Nanobody design against alcohol dehydrogenase 2

An arginine projects from a helix of alcohol dehydrogenase 2 from Pseudomonadota, a positive charge among leucines and other hydrophobic side chains. This surface is the site for the nanobody described here. All structures are predicted, and every judgment of binding is computed from them rather than measured.

The target sequence, possibly a single domain of the enzyme: MGATAFQKGLGGMHALAHPIGALFDSHHGMTNATLMPYVLAFNQSAIEQRIARLAAYMGLPDASFEGFLQFVLRLRALVGVPHTLGELGVDATRSDEIAEMAVQDPSAGGNPIRFDLSAAKQILAKAFAGVIG

The starting nanobody: EVQLVESGGGLVQPGGSLRLSCAASGFTQIIDYMAWFRQAPGKEREFVAESDRSGLPVYGASVVGRFTMSRDDSKNTVYLQMNSLRAEDTAVYYCAALRLGRGGRWEVYWGQGTLVTVSS

Co-folded model of the target and the binder:
Amino acid sequence: MGATAFQKGLGGMHALAHPIGALFDSHHGMTNATLMPYVLAFNQSAIEQRIARLAAYMGLPDASFEGFLQFVLRLRALVGVPHTLGELGVDATRSDEIAEMAVQDPSAGGNPIRFDLSAAKQILAKAFAGVIG
Amino acid sequence: EVQLVESGGGLVQPGGSLRLSCAASGFTQIIDYMAWFRQAPGKEREFVAESDRSGLPVYGASVVGRFTMSRDDSKNTVYLQMNSLRAEDTAVYYCAALRLGRGGRWEVYWGQGTLVTVSS
Repeated sequence: MGATAFQKGLGGMHALAHPIGALFDSHHGMTNATLMPYVLAFNQSAIEQRIARLAAYMGLPDASFEGFLQFVLRLRALVGVPHTLGELGVDATRSDEIAEMAVQDPSAGGNPIRFDLSAAKQILAKAFAGVIG
Repeated sequence: EVQLVESGGGLVQPGGSLRLSCAASGFTQIIDYMAWFRQAPGKEREFVAESDRSGLPVYGASVVGRFTMSRDDSKNTVYLQMNSLRAEDTAVYYCAALRLGRGGRWEVYWGQGTLVTVSS
């Protein structure tokens, strides 16, 4: 399945996960899973058709970007992934520090949409608020 | 009180079949998705299958083609037909119910599991 290759194309997710793991000693896989829906939503305009094709290939009843996003959210809930970064144990007062470290991360360039400081801050704000989209 | 009760587990030889059932009760609201997960000793829980209200299932790669999930909404029951069983299918099988709650959060209810042992 193409899911692993797809995750590799979400450079912003990995770029944010590295400093969070370093600062808060969080499990890298759990951190990625917590960030994924917010990074997907941020990148929607660049990846929507590819995600819809993936959803159709998987056989999702709703073969769309939204159907895939909801599938990710259901899997996260089933395996106990926190909904927000705060629930993961990340300190929101260090959000600017995390964003600054993330844009310097080698993975930052692999994000479908330009991953600059503004992008990092937007994604973090949504991930702390628990607002997807 | 929400309850999910799995049944149908047991000891079976490789190549055999089992049918698991999961009866859901105590829900005052509609259940959007039902799912099966499994956990082998010393391993993390593994996705097996899920089905929405329309009954179109999605399967994990390790079981596709061998397992079939079905729903009977009139009885609030899901089934997992497991064919061509292998030793690596040995696990506690868990049923889950999912409902979309406030703020876009999925609420999950778990059964206590039923043990399936595949051994010659």

Numbering runs sequentially along each chain and follows no antibody scheme. The arginine is the target's Arg74, met in the starting model by the binder's Tyr33, Glu50, Leu98 and Trp106. Beside it, the binder's framework residues Phe37, Phe47 and Trp110 cover a patch formed by the target's Leu75, Leu78 and Val79. Edits are always to the binder, and each mutant is compared with the parent, the best design up to that point.

The first mutant combines V58D in CDR2 with W106Q in CDR3. Val58 rests on the target's Leu60, while Trp106 hydrogen-bonds to its Gln70 and lies against Leu73 and Arg74. Set against the parent, this variant is predicted to be a far weaker binder. It has no reliable pose from which to read contacts. A charge beside a leucine and the loss of a broad ring could each be costly.

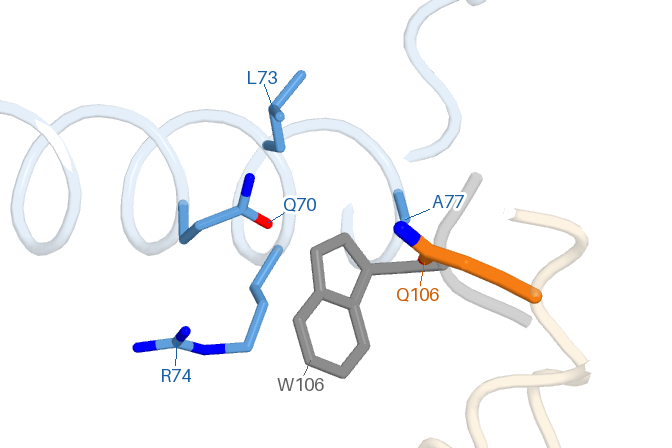
W106Q laid onto the parent's pose near the target's Gln70, Leu73, Arg74 and Ala77, with the old side chain gray, the new one orange and target residues blue. Only one of the repeated predictions is pictured each time, with dashes for its possible hydrogen bonds; the description keeps to bonds found in a majority of the models.

Y33F in CDR1 comes with R105S in CDR3. Tyr33 lies against the target's Arg74 and hydrogen-bonds to it, and Arg105 rests on the target's His83 and forms a salt bridge with Glu87. Given these edits, the mutant is expected to fall short of the parent. Phe33 touches Arg74 and Pro61 without the hydrogen bond, and Ser105 makes no lasting contact. The lost salt bridge is a plausible cause, though the edits are not separated.

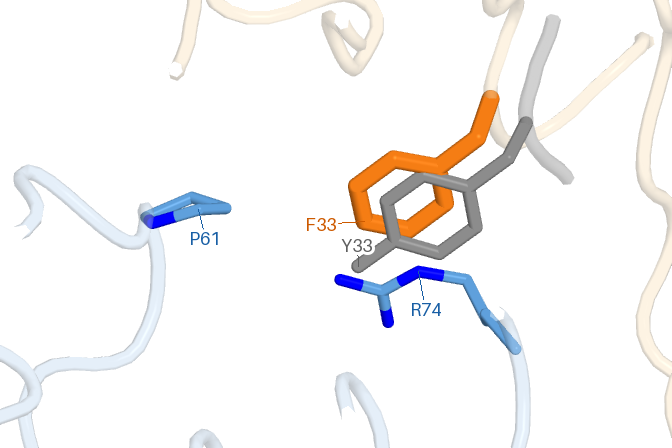
Y33F with the target's Pro61 and Arg74.

Y33D alone replaces the ring beside the target's Arg74 with a short acid. Following this edit, the nanobody is predicted to bind much less tightly. Asp33 does form a salt bridge with Arg74, but the binder's Phe37, Phe47 and Glu50 lose their contacts with the target's Val79, Leu75 and Phe71, respectively. The added charge pair apparently cannot replace a ring that helps seat the surrounding interface.

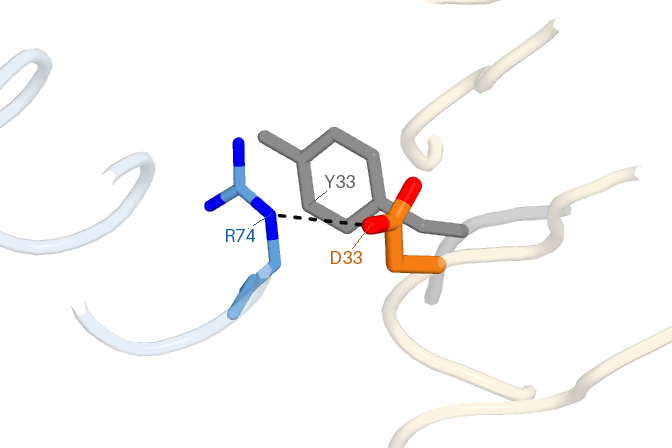
Y33D with the target's Arg74.

Another mutant pairs L98Y with R105S, both in CDR3. Leu98 sits against the target's Arg74 and Leu78, and Arg105 engages its His83 and Glu87. Compared with the parent, this is a far weaker binder in the model, and its placement is uncertain. Tyrosine may be too bulky for the leucine's space, adding to any cost of removing the salt bridge.

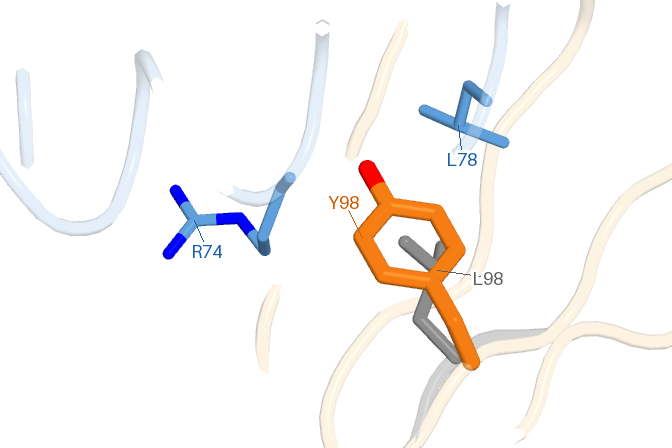
L98Y laid onto the parent's pose beside the target's Arg74 and Leu78.

Y33W puts a larger ring in place of the tyrosine that hydrogen-bonds to the target's Arg74. The mutant is expected to roughly equal the parent. Trp33 lies against Arg74 and Pro61 with no hydrogen bond, and the binder's Phe47 leaves the target's Leu75. This suggests that an aromatic face beside the arginine matters more than the hydroxyl. Tyr33 stays.

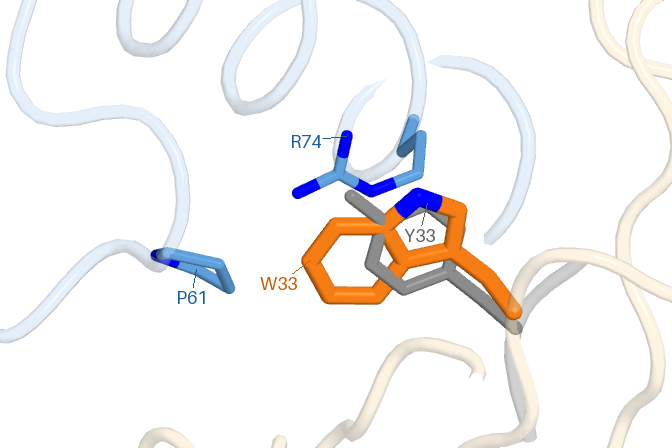
Y33W with the target's Pro61 and Arg74.

L100F and G103D change CDR3 residues that only graze the target, at Gln70 and His83 respectively. With both edits, the nanobody is predicted to bind about as tightly as the parent. Phe100 still just brushes Gln70, and Asp103 finds no regular partner. Neither side chain seems engaged enough to matter, and neither is kept.

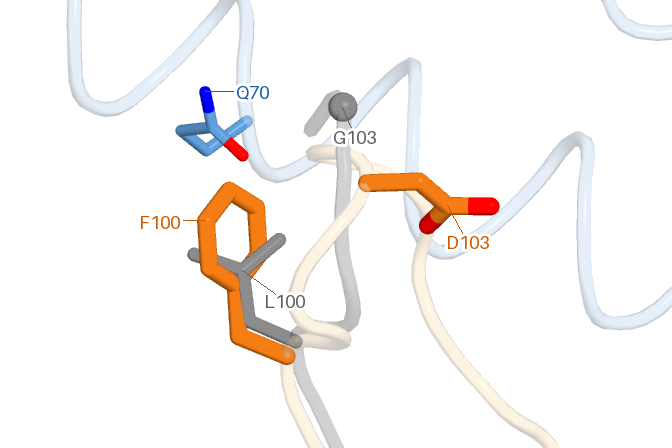
L100F and G103D, with the target's Gln70.

L56F in CDR2 is joined by L98Q. Leu56 skims the target's Pro61, while Leu98 contacts its Arg74 and Leu78. Against the parent, this variant is a weaker predicted binder. Phe56 has no stable contact. Gln98 keeps the leucine's partners and adds hydrogen bonds to the side chain and backbone of Arg74, but the binder's Tyr33 loses its own bond there, and Phe37 and Phe47 come away from the target's Val79 and Leu75. The new polar contacts may come at the expense of hydrophobic fit, although L56F could share the blame.

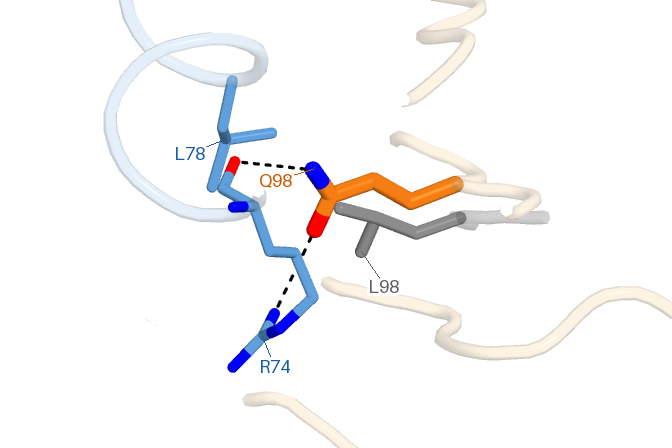
L98Q with the target's Arg74 and Leu78.

L56N puts a small amide in place of the leucine that skims the target's Pro61. Given this edit, the mutant is expected to surpass the parent. Asn56 settles against Pro61, with no new hydrogen bond to the target. A polar side chain may suit this probably exposed position and let the loops sit closer. The mutant becomes the parent.

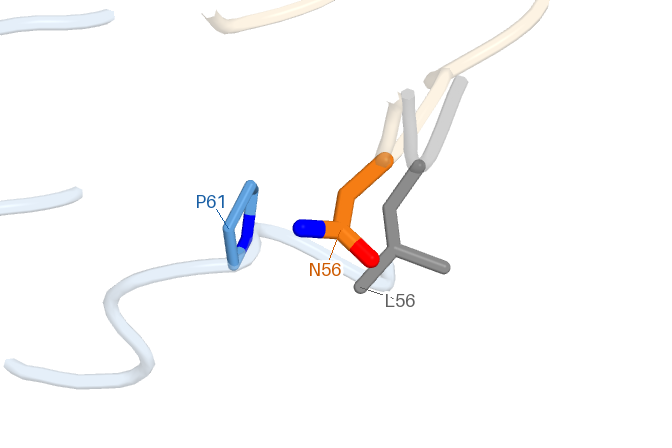
L56N with the target's Pro61.

D52Y in CDR2 accompanies R105P. In this parent Asp52 lightly touches the target's Pro61, and Arg105 still holds its His83 and Glu87. Following these edits, predicted binding is much weaker, and the model settles on no dependable pose. Proline removes the charge and restricts the CDR3 backbone, while tyrosine may crowd CDR2. Either could be responsible.

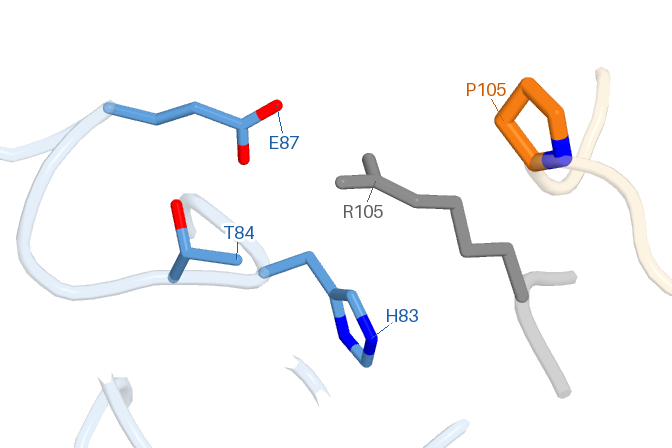
R105P with the target's His83, Thr84 and Glu87.

V58F is combined with G104S in CDR3. Val58 rests on the target's Leu60, and Gly104 makes glancing contact with its His83. Set against the parent, this mutant is predicted to be a stronger binder. Phe58 spreads across the target's Met58, Gly59, Leu60 and Phe71, and Ser104 meets its Ile132. The binder's Gly103 also gains a backbone hydrogen bond to the target's His83. The ring appears to cover hydrophobic surface beyond valine's reach, but the serine may contribute too. Both edits pass into the new parent.

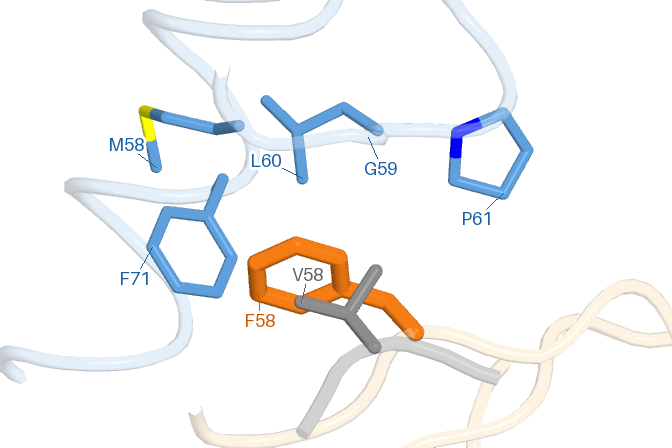
V58F with the target's Met58, Gly59, Leu60, Pro61 and Phe71.

I30S in CDR1 comes with P57A in CDR2. Ile30 has no consistent contact with the target, and Pro57 just brushes its Pro61. The mutant is expected to match the parent. Ser30 and Ala57 are as peripheral as the residues they replace, and a new contact between the binder's Ala35 and the target's Leu78 brings no evident gain. The parent is unchanged.

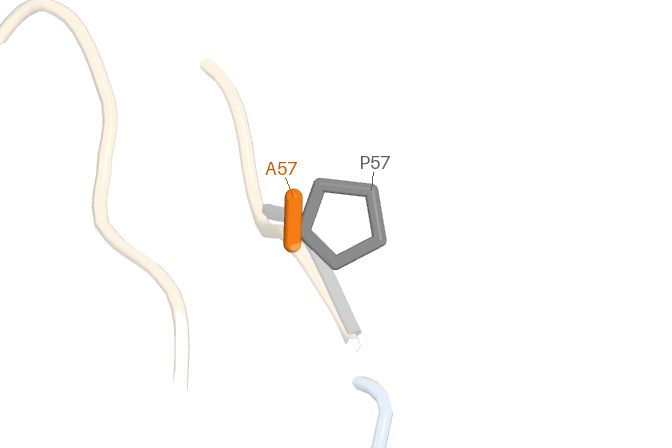
P57A, with no target residue close enough to draw.

P57A is then made alone, removing the proline ring that brushes the target's Pro61. After this edit, the nanobody is predicted to bind about as tightly as the parent. Ala57 keeps the same faint contact, so the loop seems not to need proline's rigidity. The parent stays as it is.

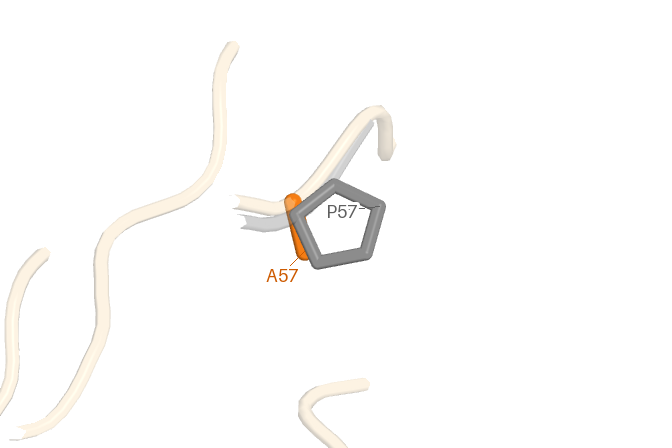
P57A as a single edit, with no target residue within drawing range.

I30S alone changes the isoleucine that stands clear of the target. Compared with the parent, this variant is an equivalent binder in the model. Ser30 also stands clear, which probably explains why size and polarity make little difference here. The edit is not adopted.

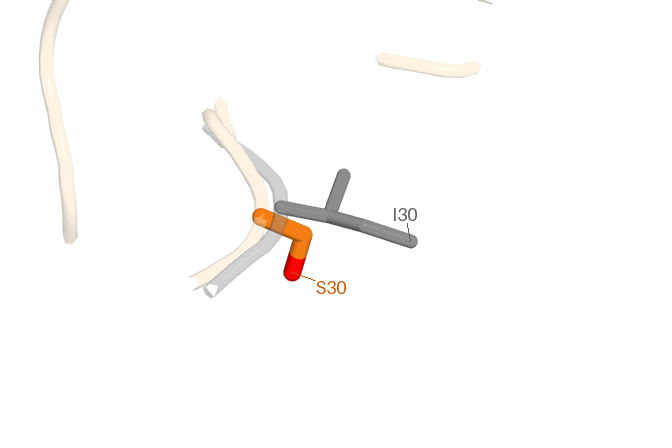
I30S, with no target residue near enough to show.

V108T changes a CDR3 valine lying against the target's Ala77 and Leu78. Given this edit, the mutant is expected to fall far short of the parent. Thr108 touches the same residues, but the binder's Phe37 loses the target's Val79. Threonine has nearly valine's shape, so the likely cost is a hydroxyl pressed against nonpolar surface with no hydrogen-bond partner on the target.

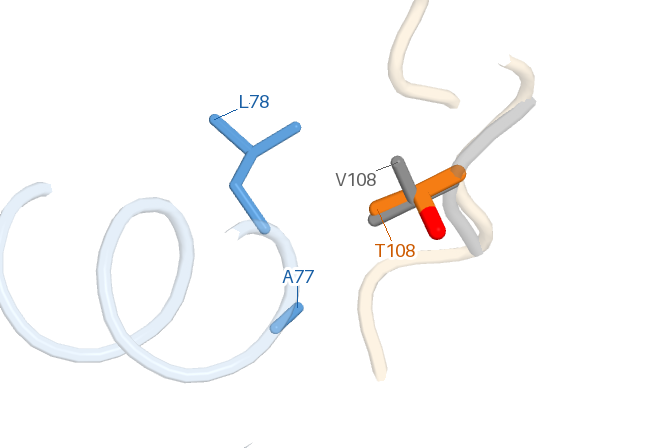
V108T with the target's Ala77 and Leu78.

Y33Q is paired with A96I in CDR3. Tyr33 lies along the target's Arg74, and Ala96 barely reaches its Leu78. Following these edits, the nanobody is predicted to bind less tightly. Gln33 touches Arg74 without tyrosine's hydrogen bond, and Ile96 presses on Leu78 while the binder's Val108 loses that contact. The missing ring, crowding around Leu78, or both may explain the decline.

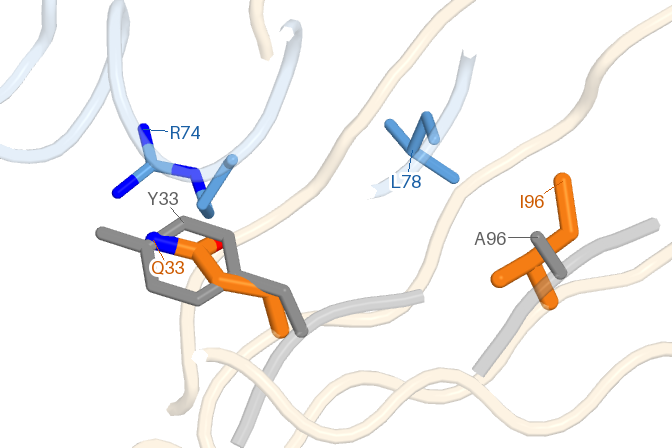
Y33Q and A96I with the target's Arg74 and Leu78.

N56Q lengthens the amide resting on the target's Pro61 by one carbon. Against the parent, the mutant is predicted to be a comparable binder. Gln56 keeps the contact, suggesting that either amide fits here. Asn56 is retained.

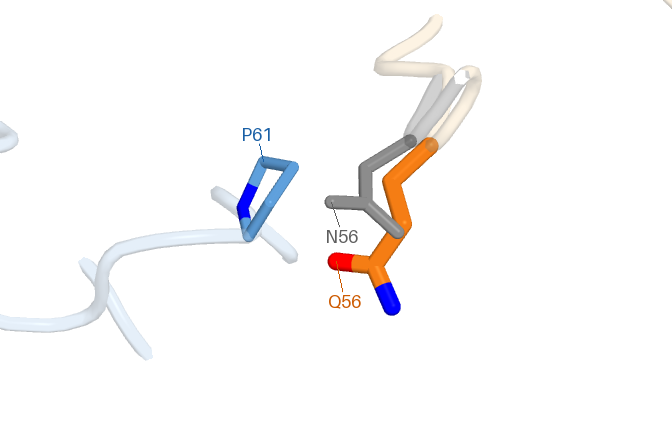
N56Q with the target's Pro61.

P57A returns alongside G103N. Pro57 grazes the target's Pro61, and Gly103 makes a backbone hydrogen bond with its His83. Given both edits, the mutant is expected to bind better than the parent. Ala57 remains marginal, while Asn103 preserves the hydrogen bond and adds contact with the target's Val131. Since P57A alone changes little, the gain probably comes from G103N. Aspartate finds no such contact in the earlier G103D mutant, perhaps because of its charge or because that parent lacks Ser104. Both edits are carried forward.

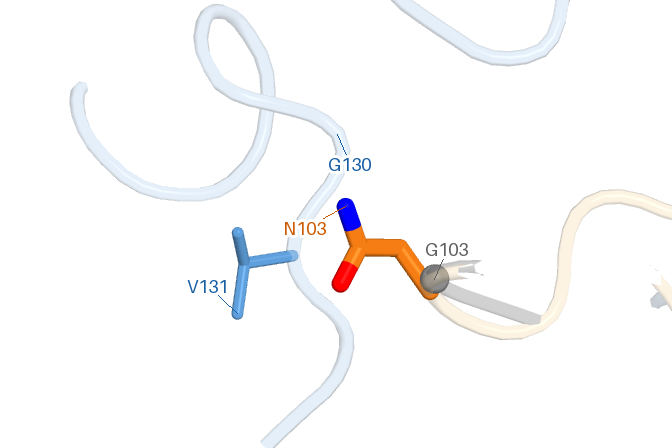
G103N with the target's Gly130 and Val131.

This last mutant is the best design overall, carrying L56N, P57A, V58F, G103N and G104S. It is predicted to bind far better than the starting nanobody, with a confidently modelled interface. In that model the binder's Ser104 joins Trp106 in hydrogen-bonding to the target's Gln70, and Tyr33 lies against Arg74 without its earlier hydrogen bond.

The final sequence: EVQLVESGGGLVQPGGSLRLSCAASGFTQIIDYMAWFRQAPGKEREFVAESDRSGNAFYGASVVGRFTMSRDDSKNTVYLQMNSLRAEDTAVYYCAALRLGRNSRWEVYWGQGTLVTVSS

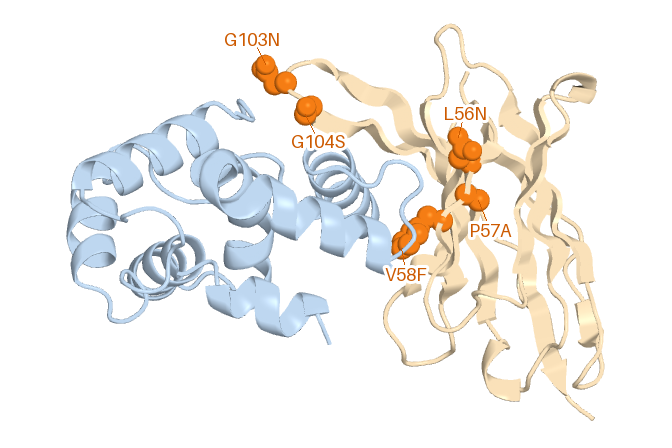
The final complex, with the target pale blue, the binder pale orange and side chains that differ from the start as orange spheres.

The predictions favor a binder that surrounds the target's Arg74 with tyrosine or tryptophan at position 33, Leu98 and Trp106, while Glu50 supplies the salt bridge. The target's helical patch from Leu75 to Val79 is best met by nonpolar side chains, namely the binder's Phe37, Phe47, Val108 and Trp110. At the edges, the favored designs have an amide at 56 against the target's Pro61, Phe58 over its Leu60 and Phe71, and Asn103 and Ser104 against its Val131 and Ile132. The binder's Arg105 is worth keeping opposite the target's Glu87, since every mutant lacking it fares worse, though always with a second edit present. Binder positions 30 and 57 tolerate the small residues tried.

The predictions most clearly disfavor an acid in place of the ring at 33 and a hydroxyl at 108. Evidence from paired edits also cautions against polar replacements at 98 and 106, an acid at 58, and extra bulk at 52, 96 or 98. In these models, a new polar bond to the target's Arg74 does not make up for lost packing on the hydrophobic surface beside it.